The target was bacterial serine acetyltransferase.

Target sequence: MRLHSPELLWQWSRDLLRRGWKLPARIVKTVNFTLHKCLLPAEAEVGEGVILEHYALGIVMHPQVRIGKRCRIYHHVTLAAETWIGSPHFITLEDDVTIGAHCIVVARPNTPLTVGQKSVLGAGSVLTKSIPPFEIWAGNPARKIGNVSHPS

Starting binder sequence: MKLRVKANFIDDDDYDYDEEEGEGEVEGEKIIFKGKTLTHVSMKEQYEDVSFEEALKNGYPIKLYSEEYPNIQFFIKAIEILQ

A model of the two together, with the target as the first chain:
């Protein structure tokens, strides 16, 4: 693992912001953008074990994002919210969610959007509605196409 | 109508943002704040069955735009009605 991976630089930027060091956090975000061409906000809440595939190439996220543990997000994914930064409205990926390459996730202004745990959004999809847990969605607009198996 | 407001100014290119508080003035479908004329985005795009006036009076955040600053997202909410 490289010391300058997009995940590590993102974590550093978040840690700096949590310490109240806003300008240093923005600098690290800019370094991450310069090295990897990803726009990853220090304001995000990010769980352990999150993987940004293909060095996060082309990933863009709004600051009002919450990402659960072990989520996997592929290259060229956009998570776009339209809301006051500091509001209770988030795009939330619950634990073990997979977002395929080139997906666009768009929340309505001032409206939350949740991708439920272990759900999968297939590559190239446009998502404008929440997904329940354990479902597979795809398309533009994204629609349910199946279920993810889970232990009973 | 004059209001005390809080505002988020969000750069759409990199999502860096700033917060401001101050006096705003409502002129029809617009808010004048800190020398900027801001027009609200369609209320149906933001809230179900909430008017511009209702959102202001209840302190709901309202998305607005400026022709002068097209790359900035503006969100404003009233915190006090002054007159």

All structures and changes in binding described here were predicted by computation, and none was measured.

The first candidate, K6Y, was predicted to bind about as tightly as the starting design. Lysine on the binder's first strand had packed against target W84, whereas tyrosine only grazed W84 and I85. Binder P61 gained contact with W84 as binder K77 lost it, and these shifts may have roughly balanced. The starting design remained the parent.

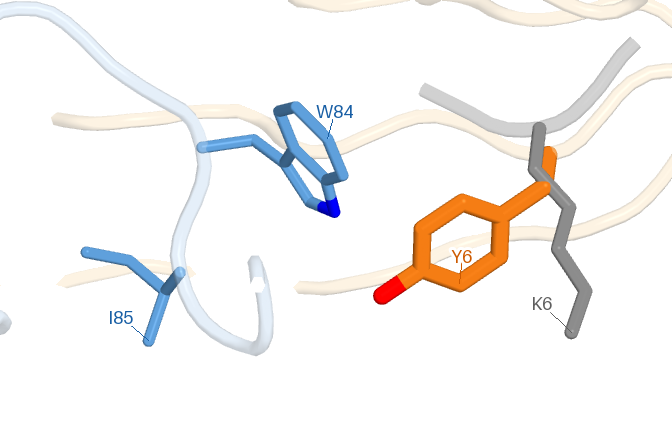
K6Y beside target W84 and I85, with the old side chain in gray, the new one in orange and target residues in blue. Here and below, any dashes link polar atoms that lie close in one sampled model; the description keeps to bonds found in a majority of the models.

Y17I was predicted to bind more weakly. This tyrosine on the second strand had packed against target E43 and I85, while its backbone hydrogen-bonded to target K22 and R26. The candidate could not be placed reliably on the target, so its contacts were unknown. Isoleucine may have been too short to replace the ring.

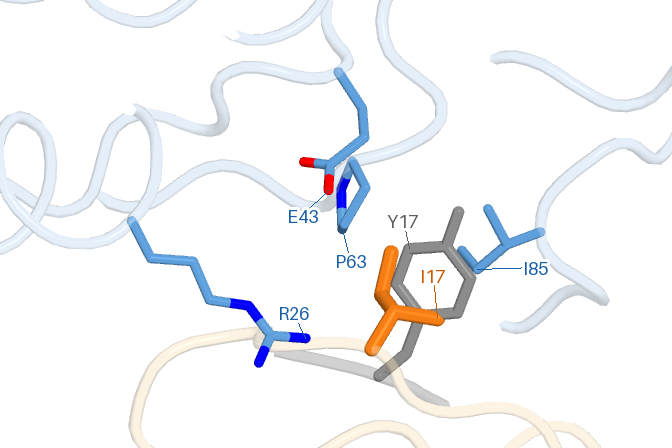
Y17I with target R26, E43, P63 and I85.

On the same strand, Y15G was predicted to be severely damaging. The tyrosine had lain against target M61, H62 and P63, and without it no dependable model of the complex emerged. Glycine offers no side chain for packing and tends to loosen a strand, and either effect could have contributed.

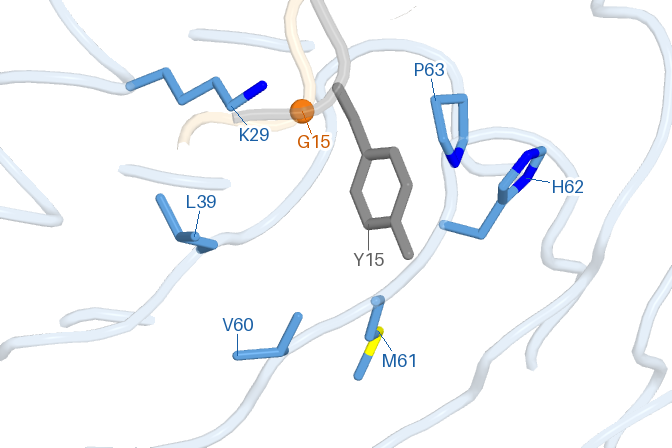
Y15G with target K29, L39 and V60 through P63.

The substitution I10M was expected to hurt binding. Isoleucine on the first strand had touched target I85, and methionine reached H62 and P63 as well. Elsewhere, binder N8 gained packing with I85, P61 met target W84, and D18 formed a salt bridge with target R26. These additions did not explain the decline, although flexible methionine may suit a strand less well than branched isoleucine.

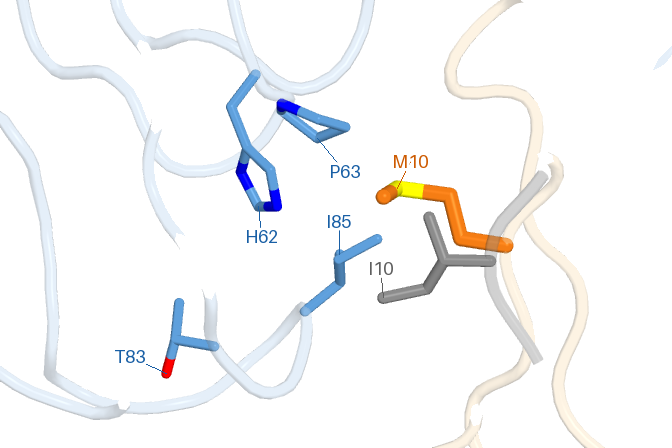
I10M with target H62, P63, T83 and I85.

D13I was predicted to be tolerated, with no clear gain. Both side chains at this loop position merely brushed target L39, so the added hydrophobic surface apparently had little to pack against. The parent was retained.

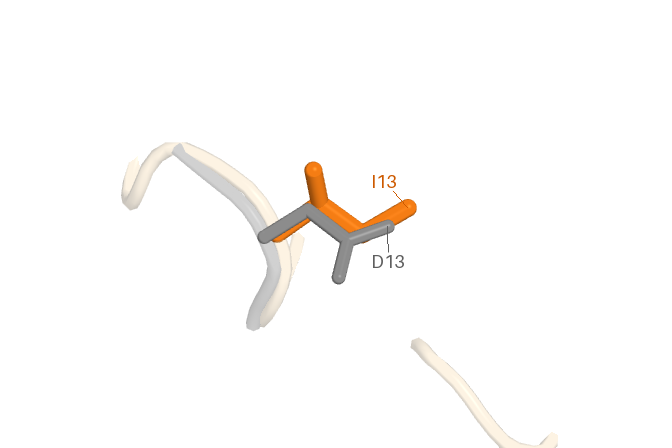
D13I, with no target residue near enough to be drawn.

Binding was predicted to diminish with Y15Q. As with glycine, the binder's placement was uncertain, although the penalty was smaller. Together the two substitutions suggested that target M61, H62 and P63 favored a broad aromatic surface, which a narrow, polar side chain could not fully replace.

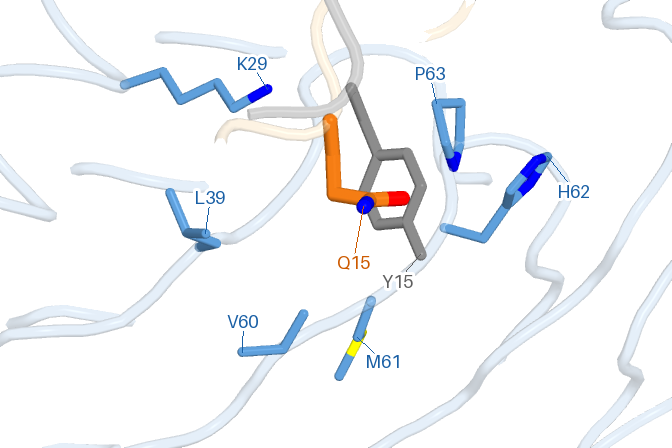
Y15Q with target K29, L39 and V60 through P63.

The candidate carrying N8Q was predicted to bind much more tightly. Asparagine on the first strand had packed against target W84 and hydrogen-bonded to the backbone of target I85. Glutamine preserved both interactions and also packed against I85, probably because its extra methylene added nonpolar surface without sacrificing the amide. Binder P61 also met W84, but it had done so in candidates that brought no improvement. The N8Q design became the parent.

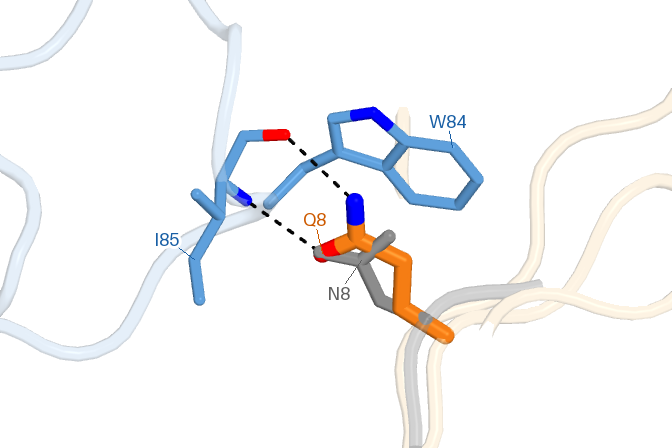
N8Q with target W84 and I85.

K6I was inferior to this parent by the score. Isoleucine packed against target W84 just as lysine had, so the contacts offered no explanation, and lysine was kept.

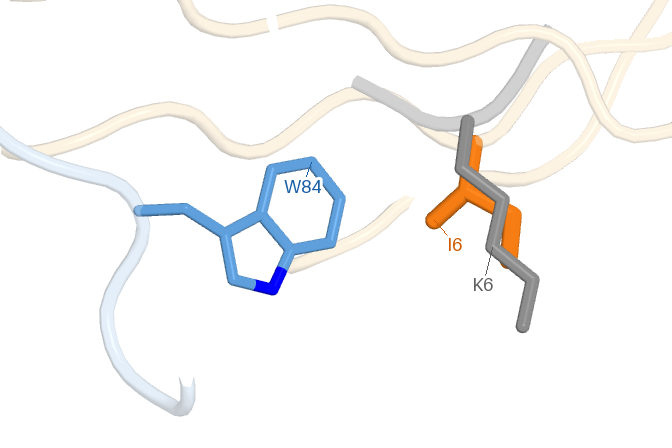
K6I with target W84.

E19R was predicted to weaken binding sharply. Glutamate on the second strand had only skimmed target W84 and I85, and arginine skimmed I85 alone, a difference too small to account for the result. Charge reversal was a possible cause, since this strand bound near the target's positively charged K22, R26 and K29.

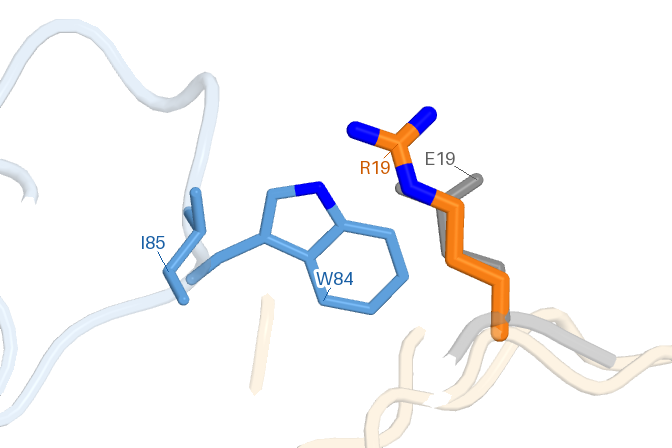
E19R with target W84 and I85.

In a binder loop, Q46Y was predicted to boost binding. Glutamine had packed against target P109 and hydrogen-bonded to target N110. Tyrosine packed against both, bonded to N110 through its own backbone, and reached target E82 with packing and a hydrogen bond. A ring tipped with a hydroxyl seemed well suited to this mix of polar and nonpolar surface. Meanwhile, binder D18 gained a salt bridge to target K22, and binder Y47 lost its packing with N110. The new parent carried N8Q/Q46Y.

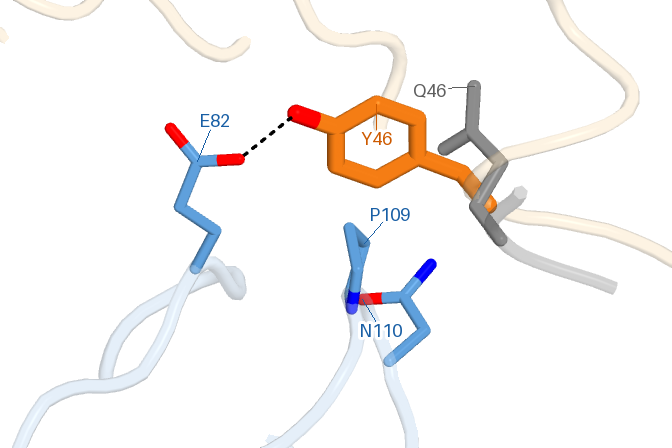
Q46Y with target E82, P109 and N110.

V5A left predicted binding essentially unchanged. Neither residue at this first-strand position made lasting contact with the target, which probably explained the indifference. The substitution was not carried forward.

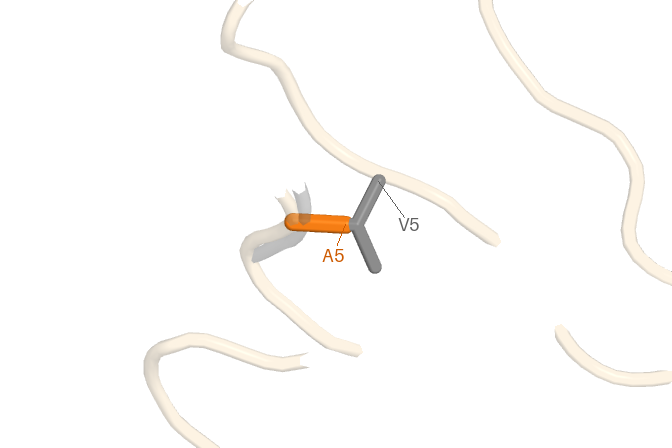
V5A, which had no target residue close enough to show.

K6I, now made in the N8Q/Q46Y parent, was predicted to be neutral. Packing against target W84 again persisted, and the contacts did not reveal why the earlier penalty had disappeared. Neither isoleucine nor tyrosine had improved on lysine, which stayed in place.

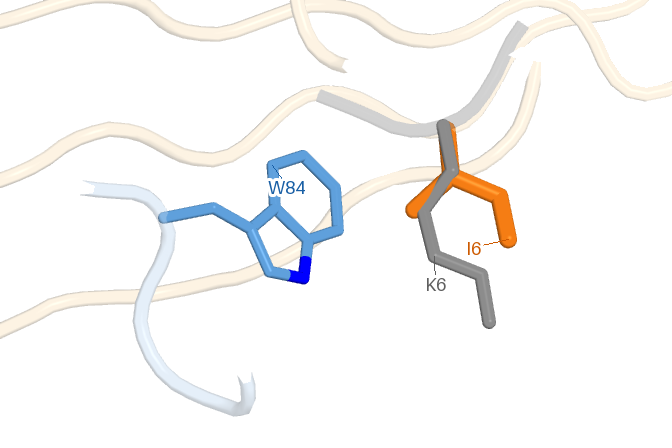
K6I in the N8Q/Q46Y parent, with target W84.

K63N was predicted to be damaging. Lysine on the fifth strand had formed a salt bridge with target E82, whereas the shorter, uncharged asparagine made only a hydrogen bond to it. The backbone of binder Y46 also lost its bond to target N110. The acidic E82 thus appeared to prefer a long, positively charged partner.

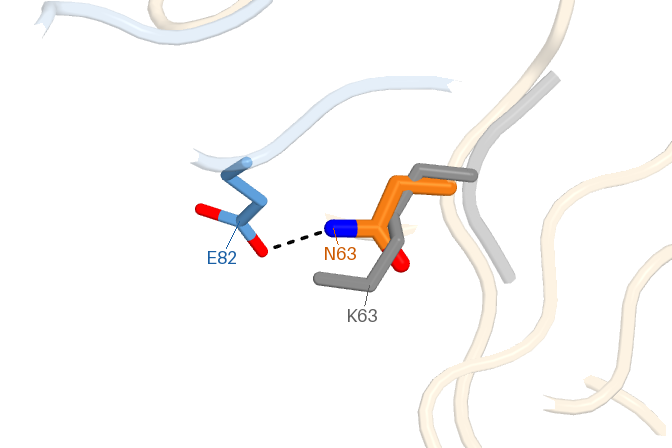
K63N with target E82.

The loop substitution D14T was expected neither to help nor to hurt. Threonine gave up the aspartate's packing against target L39 but preserved the hydrogen bond to target K29. That bond came from the binder's backbone, which may explain why the side chain mattered little. The parent was unchanged.

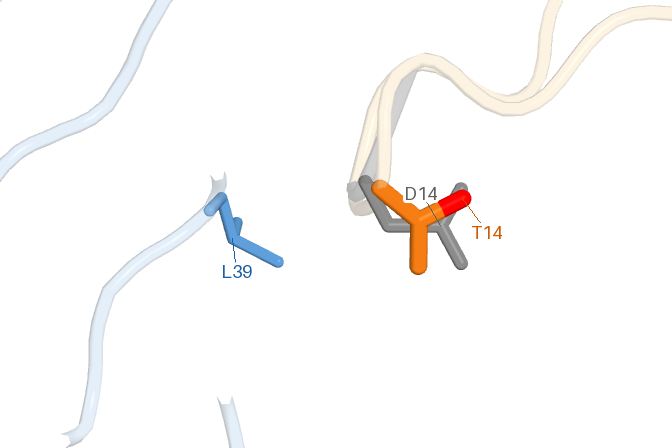
D14T with target L39.

A7Y was far inferior by the score. Alanine and tyrosine alike had only marginal contact with target W84, but the backbone bond from binder Y46 to target N110 was lost. The local contacts did not explain so large an effect. A bulky ring on the first strand may have disturbed the binder's own packing.

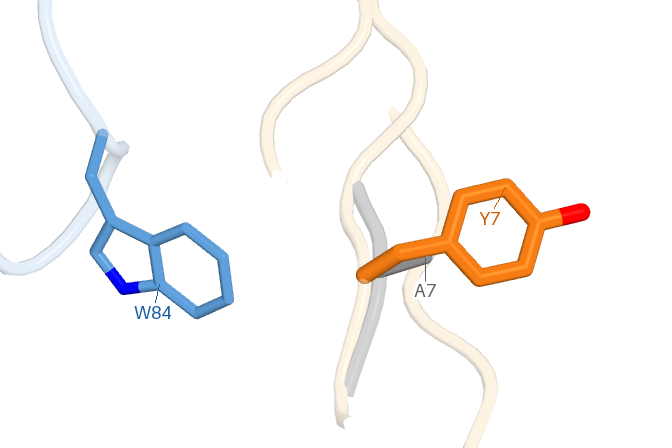
A7Y with target W84.

D18W was predicted to bind about as well as the parent. Aspartate on the second strand had formed salt bridges with target K22 and R26, while tryptophan found no steady partner. Those bridges evidently added little, perhaps because exposed charges are already well satisfied by water. Aspartate was retained.

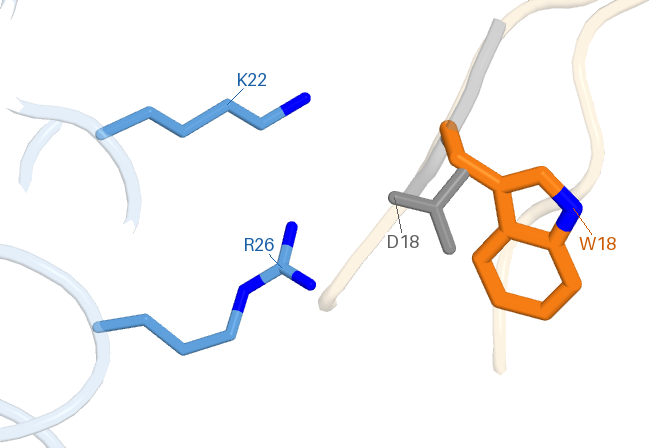
D18W with target K22 and R26.

P61I was predicted to diminish binding greatly. Isoleucine at this loop position packed against target W84, as proline had, and binder K63 gained packing with target E82. However, binder Y46 again lost its backbone bond to target N110. Proline's rigid ring may have held the loop in a shape that supported the surrounding interface.

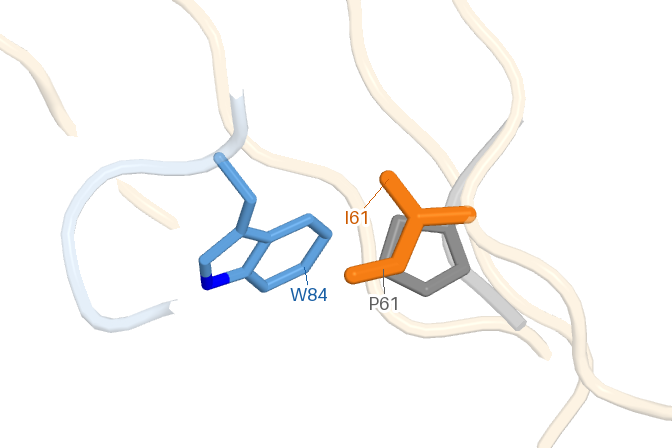
P61I with target W84.

The best design overall carried N8Q/Q46Y. It was predicted to bind much more tightly than the starting design, and its interface was modelled with confidence.

Final binder sequence: MKLRVKAQFIDDDDYDYDEEEGEGEVEGEKIIFKGKTLTHVSMKEYYEDVSFEEALKNGYPIKLYSEEYPNIQFFIKAIEILQ

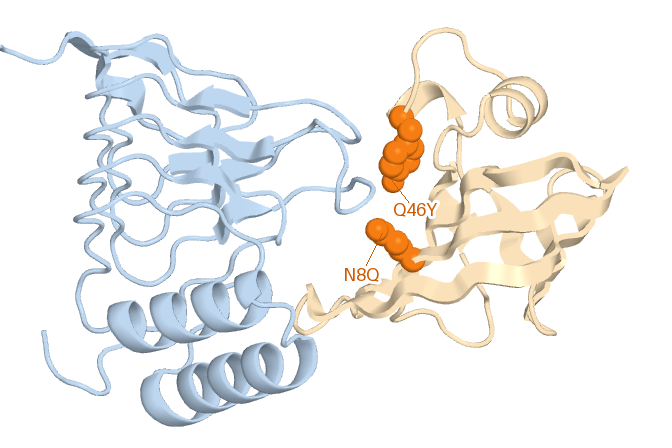
The whole final complex, with the target in pale blue, the binder in pale orange and the side chains changed by N8Q/Q46Y as orange spheres.

For this target, the predictions favored a binder that covered the loop from E82 to I85. Binder K6, Q8, P61, F75 and K77 gathered around target W84, with I10 against target I85. Position 8 did best with an amide long enough to pack on I85 while bonding to its backbone, and position 10 preferred isoleucine to methionine. Target E82 was best served by a positive charge at binder position 63 and a tyrosine at 46, which also reached target P109 and N110. On the second strand, the predictions favored aromatic rings at position 15, against target M61, H62 and P63, and at position 17, against target E43 and I85. Binder D16 paired with target R26 and K29, although its importance was never tested.

The changes to avoid, by the same predictions, were removing either of those rings, introducing arginine at binder position 19, placing a bulky residue at 7, and giving up P61 or the charge of K63. Every candidate that lost the backbone bond between binder Y46 and target N110 was predicted to bind more weakly, though that loss was never isolated as the cause. Binder positions 5, 13, 14 and 18 tolerated the substitutions tried but gained nothing from them.